An arginine projects from one helix of the cyclic diguanosine monophosphate-binding protein of Aquisalimonas, the target here, beside a nonpolar patch of methionine, leucine and valine. The binder is a three-helix minibinder of 84 residues. All structures and changes in binding are computed predictions, and none has been confirmed by measurement.

Target sequence: MAPSTERRQFSRIQFDSPARLNTAADTLDVRIVDISLKGVLVLLPETGTVSDAEQCRLDIPLTDELHIEMTLEAAHRRDQRVGFHCTHIDIESMGHLRRLVELNLGDADILRRELAEMADEGHASS

Starting binder: SVADQLLENMQFFAQAGLIDLLQTLPPEEALEIFIEREPDFVEFFKSNLKFYGIDENSEEFKRVIKEFIDYYQSLIEMVKKLIQ

In silico complex, binder last:
Amino acid sequence: MAPSTERRQFSRIQFDSPARLNTAADTLDVRIVDISLKGVLVLLPETGTVSDAEQCRLDIPLTDELHIEMTLEAAHRRDQRVGFHCTHIDIESMGHLRRLVELNLGDADILRRELAEMADEGHASS
Amino acid sequence: SVADQLLENMQFFAQAGLIDLLQTLPPEEALEIFIEREPDFVEFFKSNLKFYGIDENSEEFKRVIKEFIDYYQSLIEMVKKLIQ
């Protein structure tokens, strides 16, 4: 049985983490299912609700001192799973997300070096 | 500047997205998807520039958007060479 591959606009990393979601009505303790630069899939608690198109603030504590903060707009809801579009992420949070992406890529560092070497050969001695 | 920092981050996410595609898909399929993503990267970048108060008619806005598009296209050309 072939798995259904969902094409997303940005690469999504699976990232199971607790987080806090500030909605218009409440602050909810949620879990992150996956995350990308442009979107987040969140699992709400059993009693949690979010309105369509509602703007929310997400706080993901990576450590006591390092947080990813995102401004989100609710896009899709199915039971307790809510897909959000990211409308804003500040530069510091982008930096933290970059590090998560780097760690998730594994051997991407080697590939990045090879791509960089290919670009530099246009400048190498003849 | 805030615009230059955003540009560096956007360039990173574009490159990281391409690397991820190349690690999971054949290069021709990865390229097709990567090309399709460019408008969404550009719109996300524009939205973030506006959030930081950088006017879309300013020279700074136009410069960093052009630099990002040029960078994105350079990645596309790099993959095209790998396919050939």
């Amino acid at each position: 049985m072939a798995p259904s591959t969902e094409r997303r606009q940005f690469s999504r990393i699976q990232f199971d983490s607790p987080a806090r979601l500030n909605t218009a009505a409440d602050t909810l303790d949620v879990r992150i299912v996956d995350i990308s630069l442009k979107g987040v899939l969140v699992l709400l608690p059993e009693t949690g609700t979010v309105s369509d198109a509602e703007q929310c603030r997400l706080d993901i504590p990576l450590t006591d001192e390092l947080h990813i903060e995102m401004t989100l707009e609710a896009a899709h809801r199915r039971d307790q799973r809510v897909g959000f579009h990211c409308t804003h992420i500040d530069i510091e949070s982008m930096g933290h997300l970059r590090r998560l992406v780097e760690l998730n890529l594994g051997d991407a560092d080697i590939l990045r070096r090879e791509l960089a070497e290919m670009a530099d050969e246009g400048h190498a001695s003849s | 500047s805030v615009a230059d920092q955003l540009l560096e981050n956007m360039q990173f996410f574009a490159q990281a997205g391409l690397i991820d595609l190349l690690q999971t898909l054949p290069p021709e399929e990865a390229l097709e998807i990567f090309i399709e993503r460019e408008p969404d990267f550009v719109e996300f970048f524009k939205s973030n520039l506006k959030f930081y108060g950088i006017d879309e008619n300013s020279e700074e806005f136009k410069r960093v958007i052009k630099e990002f598009i040029d960078y994105y296209q350079s990645l596309i050309e790099m993959v095209k060479k790998l396919i050939q």

That arginine is target R98, approached by binder helix 1, while helix 2 runs along the target's loops. Edits always refer to the binder, and each mutant is compared with the parent sequence, the best design up to that point.

## Mutant 1

Helix 1 receives A to G at position 16 and Q to T at position 23. Both original residues graze the target around L105.

Predicted binding is weaker, with no reliable pose, and the parent sequence stays. Glycine and threonine both favor helices less than the residues they replace, which may unsettle helix 1.

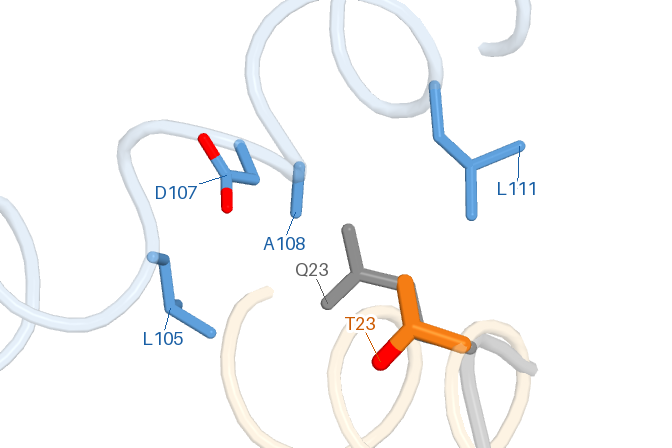
Q to T at position 23 near target L105, D107, A108 and L111, with the old side chain gray, the new one orange and target residues blue. Here and below, any dashes link polar atoms that lie close in one sampled model; only those that persist from model to model count as bonds in the text.

## Mutant 2

The edits are D to N at position 20 and D to L at position 40. Binder D20 rests against target S11, and D40 forms a salt bridge with target K38.

The pair is predicted to be neutral and is not kept. N20 hydrogen-bonds to target S11, L40 lies against target R8, and binder F12 and Q15 reach target R112. These gains may offset the lost bridge.

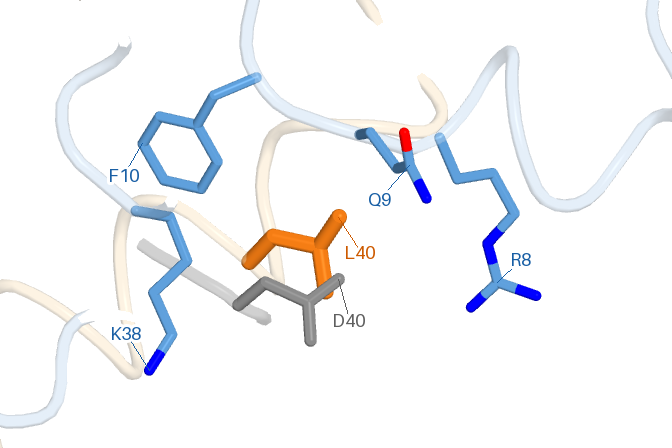
D to L at position 40, with target R8, Q9, F10 and K38.

## Mutant 3

This mutant combines Q to F at position 15, Q to R at position 23 and F to D at position 41. The helix 1 glutamines only brush the target, near R112 and L105 respectively, while F41 on helix 2 contacts target F10.

It is predicted to bind far more tightly and becomes the parent sequence. F15 covers target L111, R112 and L115. R23 hydrogen-bonds to the backbone of target L105 and pairs with E114, and D41 pairs with target K38. Added nonpolar burial and complementary charges probably help, though their shares cannot be separated.

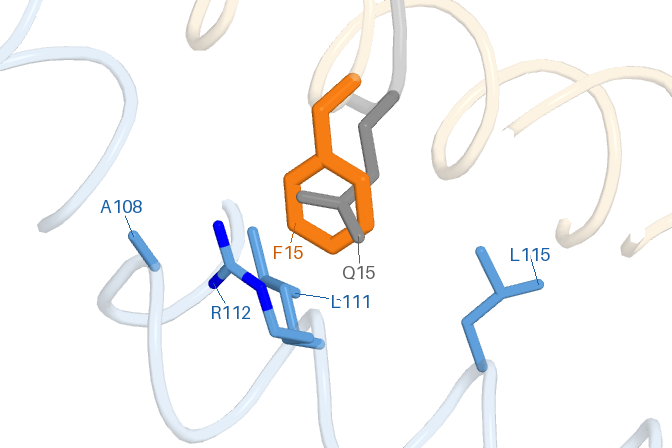
Q to F at position 15, with target A108, L111, R112 and L115.

## Mutant 4

Here the edits are N to L at position 9 and F to Y at position 51. N9 sits against target M94, and F51 against target H88.

Predicted binding is stronger, and both edits are carried forward. L9 touches target M94 and R98, while Y51 keeps the histidine contact. Leucine plausibly suits the methionine and its own helix better than asparagine does, although a few helix 1 contacts lapse and neither edit is tested alone.

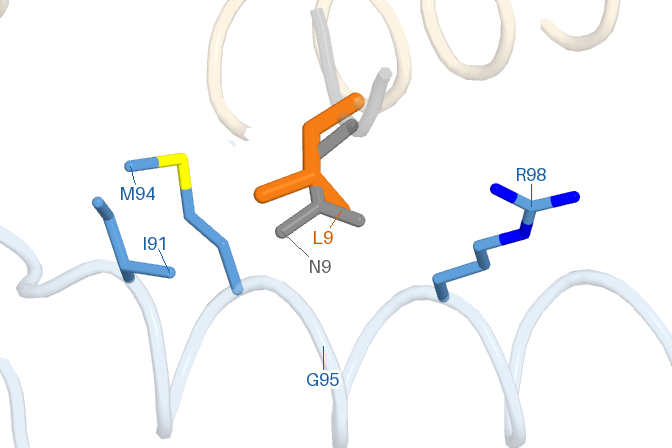
N to L at position 9, with target I91, M94, G95 and R98.

## Mutant 5

Two arginines change: R to Q at position 23 and R to Q at position 37. R23 hydrogen-bonds to the backbone of target L105, and R37, on helix 2, to that of target R7 and Q9.

The mutant ranks about the same, so the parent sequence stands. Q23 lies on target A108, and Q37 only skims target Q9 and F10. A new salt bridge from binder D20 to target R8 may compensate, and neither arginine appears indispensable.

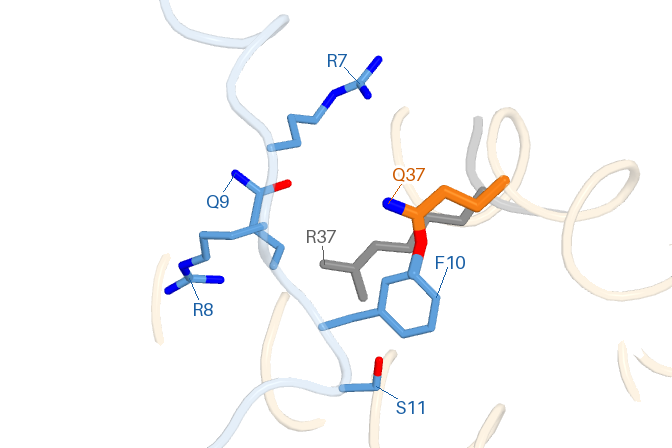
R to Q at position 37, with target R7 through S11.

## Mutant 6

F to R at position 13 accompanies R to E at position 37. F13 nestles among target F10, L37, M94, L97 and R98, while R37 binds the backbone of the target's N-terminal segment.

Predicted binding is much weaker, and the edits are dropped. The pose shifts, with R13 hydrogen-bonding to the backbone of target L37 and E37 pairing with target K38. These polar links probably cannot repay the removal of a ring from a nonpolar pocket.

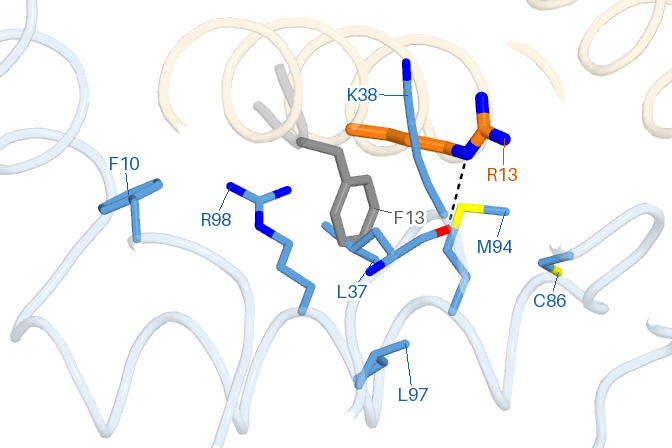
F to R at position 13, with target F10, L37, K38, M94, L97 and R98.

## Mutant 7

The edits are G to D at position 17 and N to Q at position 48. G17 has only marginal contact with target S11, as does N48 with target I89 and M94.

Together they are predicted to be beneficial and enter the parent sequence. D17 settles against target S11, to which binder R37 now hydrogen-bonds. Q48 hydrogen-bonds to target H88 and the I89 backbone, suggesting that an extra methylene brings its amide within reach.

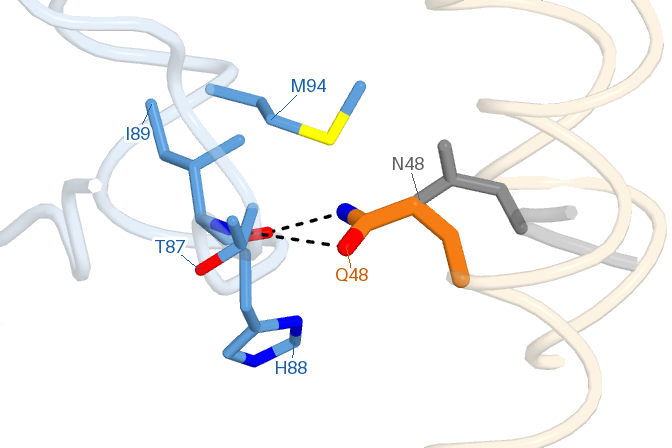
N to Q at position 48, with target T87, H88, I89 and M94.

## Mutant 8

Helix 2 takes Q to R at position 48 and Y to F at position 52. Q48 bonds to target H88 and I89, while Y52 contacts H88 and I91 and hydrogen-bonds to the I91 backbone.

The mutant ranks far worse and is set aside. R48 hardly reaches target T87 and H88, and F52 touches D90 and I91 but has no hydroxyl to offer. Losing the hydrogen bonds at both positions is the likely cost.

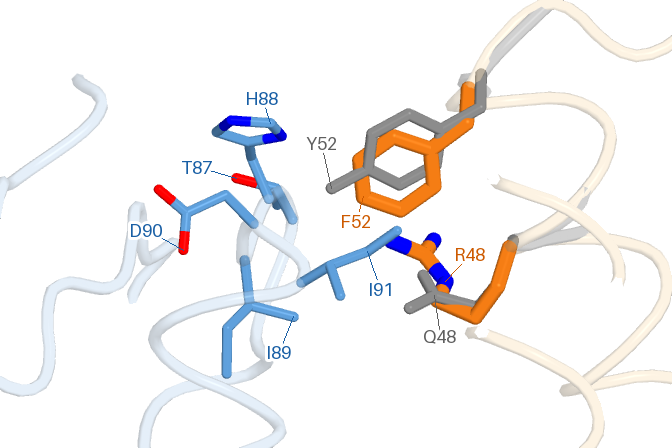
Q to R at position 48 and Y to F at position 52, with target T87 through I91 and the old binder laid onto the new pose.

## Mutant 9

This mutant has F to D at position 12 and K to L at position 81. F12 spans target R98, V101, E102 and A108, whereas K81, on helix 3, makes no lasting contact.

The edits are predicted to weaken binding greatly and are not retained. D12 forms a salt bridge with target R98 but gives up the ring's broad coverage and sits near the like charge of E102. L81 also stays off the target, so position 12 is the likelier cause.

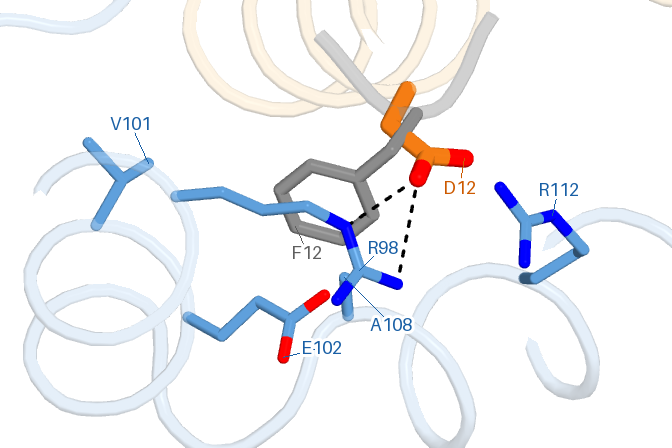
F to D at position 12, with target R98, V101, E102, A108 and R112.

## Mutant 10

R to I at position 23 is paired with D to W at position 41. R23 engages target L105 and E114, and D41 pairs with target K38.

Predicted binding is weaker, leaving the parent sequence unchanged. I23 rests on target A108, and W41 on target F10 and L37. The new nonpolar contacts apparently do not make up for the lost salt bridges and hydrogen bonds.

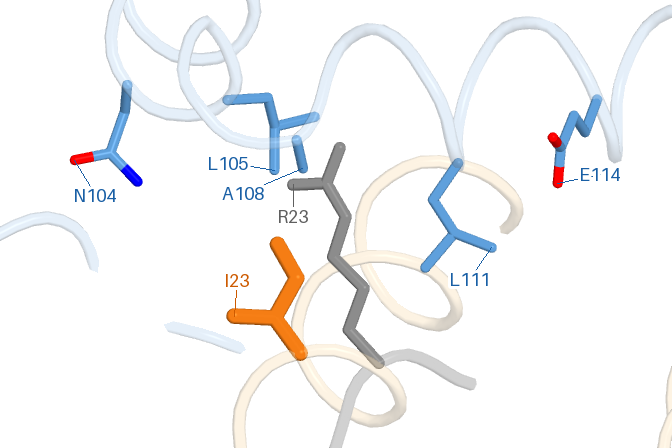
R to I at position 23, with target N104, L105, A108, L111 and E114.

## Mutant 11

Helix 1 receives F to M at position 13 and R to V at position 23. F13 lies among target L37, M94, L97 and R98, and R23 bonds to target L105 and E114.

The mutant is predicted to bind much more weakly and is discarded. M13 stays in the pocket, exchanging target M94 for V101, while V23 scarcely meets target A108 and L111. A flexible chain may fill the pocket less well than a ring, but the lost arginine could contribute.

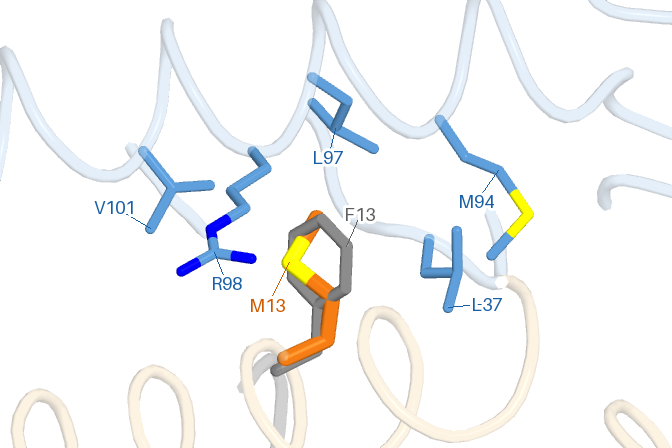
F to M at position 13, with target L37, M94, L97, R98 and V101.

## Mutant 12

The edits are E to W at position 8 and R to Y at position 37. E8 grazes target R98, and R37 hydrogen-bonds to target R7, Q9 and S11.

This combination ranks far worse and is not adopted. W8 finds no steady partner, and Y37 only brushes the target's N-terminal segment. A rigid ring probably cannot follow that backbone as a flexible polar chain can.

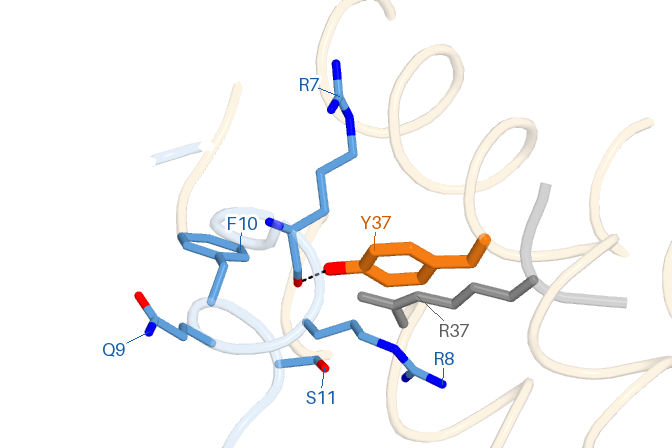
R to Y at position 37, with target R7 through S11.

## Mutant 13

A to Q at position 16 joins R to E at position 37. A16 lightly touches target V101 and L105, while R37 bonds along target R7 to S11.

The pair is predicted to be deleterious, and the parent sequence remains. Q16 reaches target V101, but binder I19 and R23 lose contacts nearby, perhaps through crowding. E37 merely rests on target Q9, and unlike arginine or glutamine it cannot donate hydrogen bonds to backbone carbonyls.

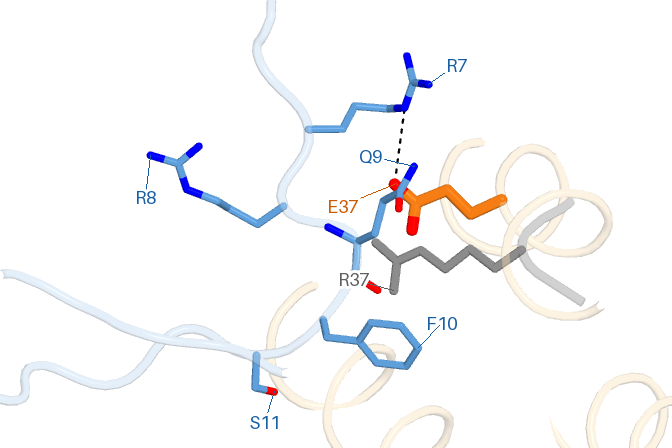
R to E at position 37, with target R7 through S11.

## Mutant 14

The helix 1 edits are F to W at position 13 and I to T at position 19. F13 occupies the pocket beside target M94 and L97, and I19 contacts target L111.

Predicted binding is far weaker, no dependable pose emerges, and neither edit is kept. Tryptophan may overfill the pocket and threonine offers less nonpolar surface, but no contacts are available to check either explanation.

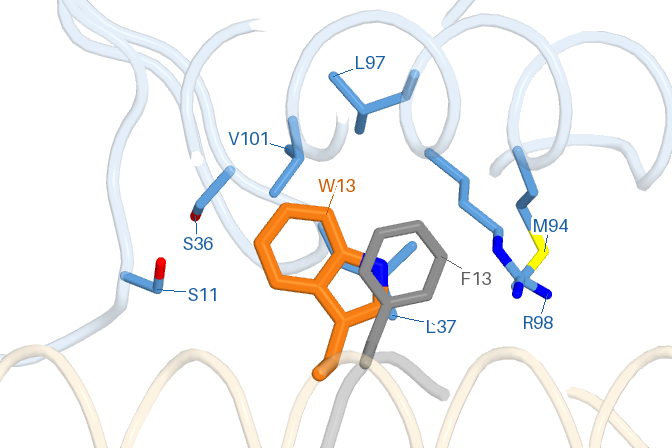
F to W at position 13, with target L37, M94, L97, R98 and V101.

## Mutant 15

This mutant carries L to W at position 9 and I to W at position 33. L9 lies on target M94, and I33, on helix 2, on target R8.

It ranks much worse and is dropped. W9 contacts target M94, G95 and R98 and hydrogen-bonds to the I91 backbone, while W33 moves to target T5. Binder R37 loses its hold on target R7 and F10, so the bulk may disturb neighbors, but the contacts do not explain so large a decline.

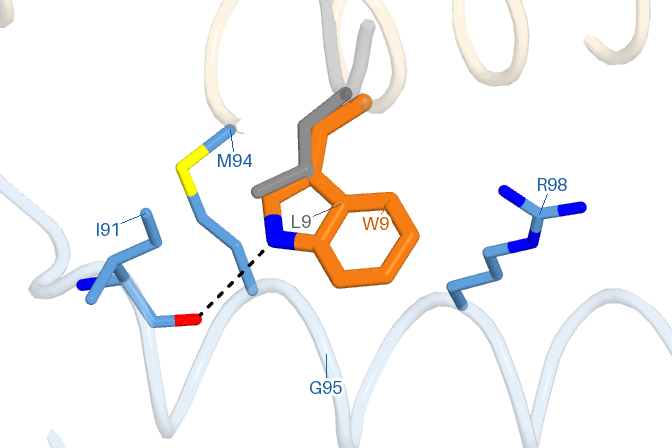
L to W at position 9, with target I91, M94, G95 and R98.

## Mutant 16

Helix 2 takes E to D at position 29, R to A at position 37 and Y to W at position 52. E29 has no stable target contact, R37 bonds to the target's N-terminal segment, and Y52 to the backbone of target I91.

The edits are predicted to weaken binding sharply and are not carried forward. No pose is trustworthy, so the cause is uncertain, though removing both the arginine and the tyrosine hydroxyl could loosen helix 2 at two places.

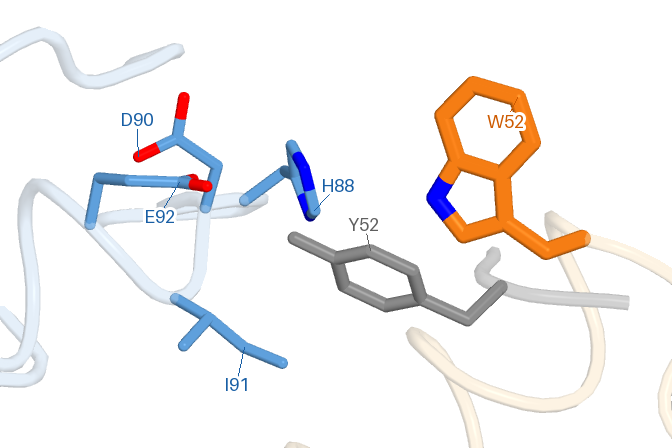
Y to W at position 52, with target H88, D90, I91 and E92 and the mutant laid onto the earlier design's pose.

## The resulting design and the site's preferences

The best design is mutant 7, which also carries the edits of mutants 3 and 4. It ranks far better than the start and has a confidently predicted interface.

Final binder: SVADQLLELMQFFAFADLIDLLRTLPPEEALEIFIEREPDDVEFFKSQLKYYGIDENSEEFKRVIKEFIDYYQSLIEMVKKLIQ

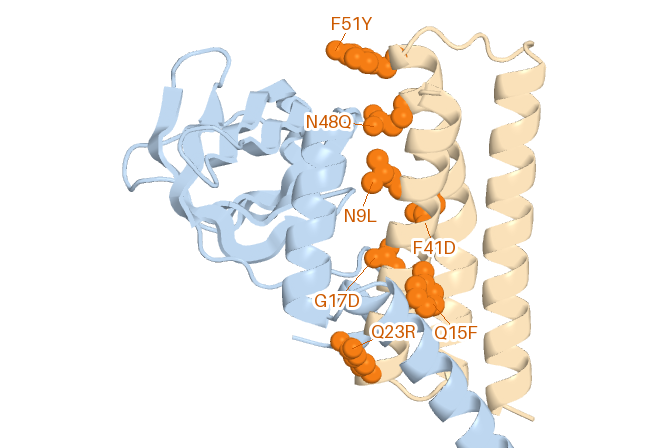
The whole final complex, with the target pale blue, the binder pale orange and side chains that differ from the start as orange spheres.

Because edits came in groups, preferences at single positions are inferences. On helix 1, the predictions favor nonpolar side chains: phenylalanine at 13 in the pocket of target L37, M94 and L97, phenylalanine at 12 across target R98 and V101, leucine at 9 on target M94, and phenylalanine at 15 with isoleucine at 19 around target L111.

Toward the edges they favor polar partners: glutamine at 48 and tyrosine at 52 for the target's H88 to I91 segment, aspartate at 41 for target K38, and arginine at 23 and 37 for exposed target backbone, although glutamine at both was tolerated. They disfavor charge at 12 or 13, tryptophan at the interface positions tried, β-branched residues at 23, and glutamate, tyrosine or alanine at 37.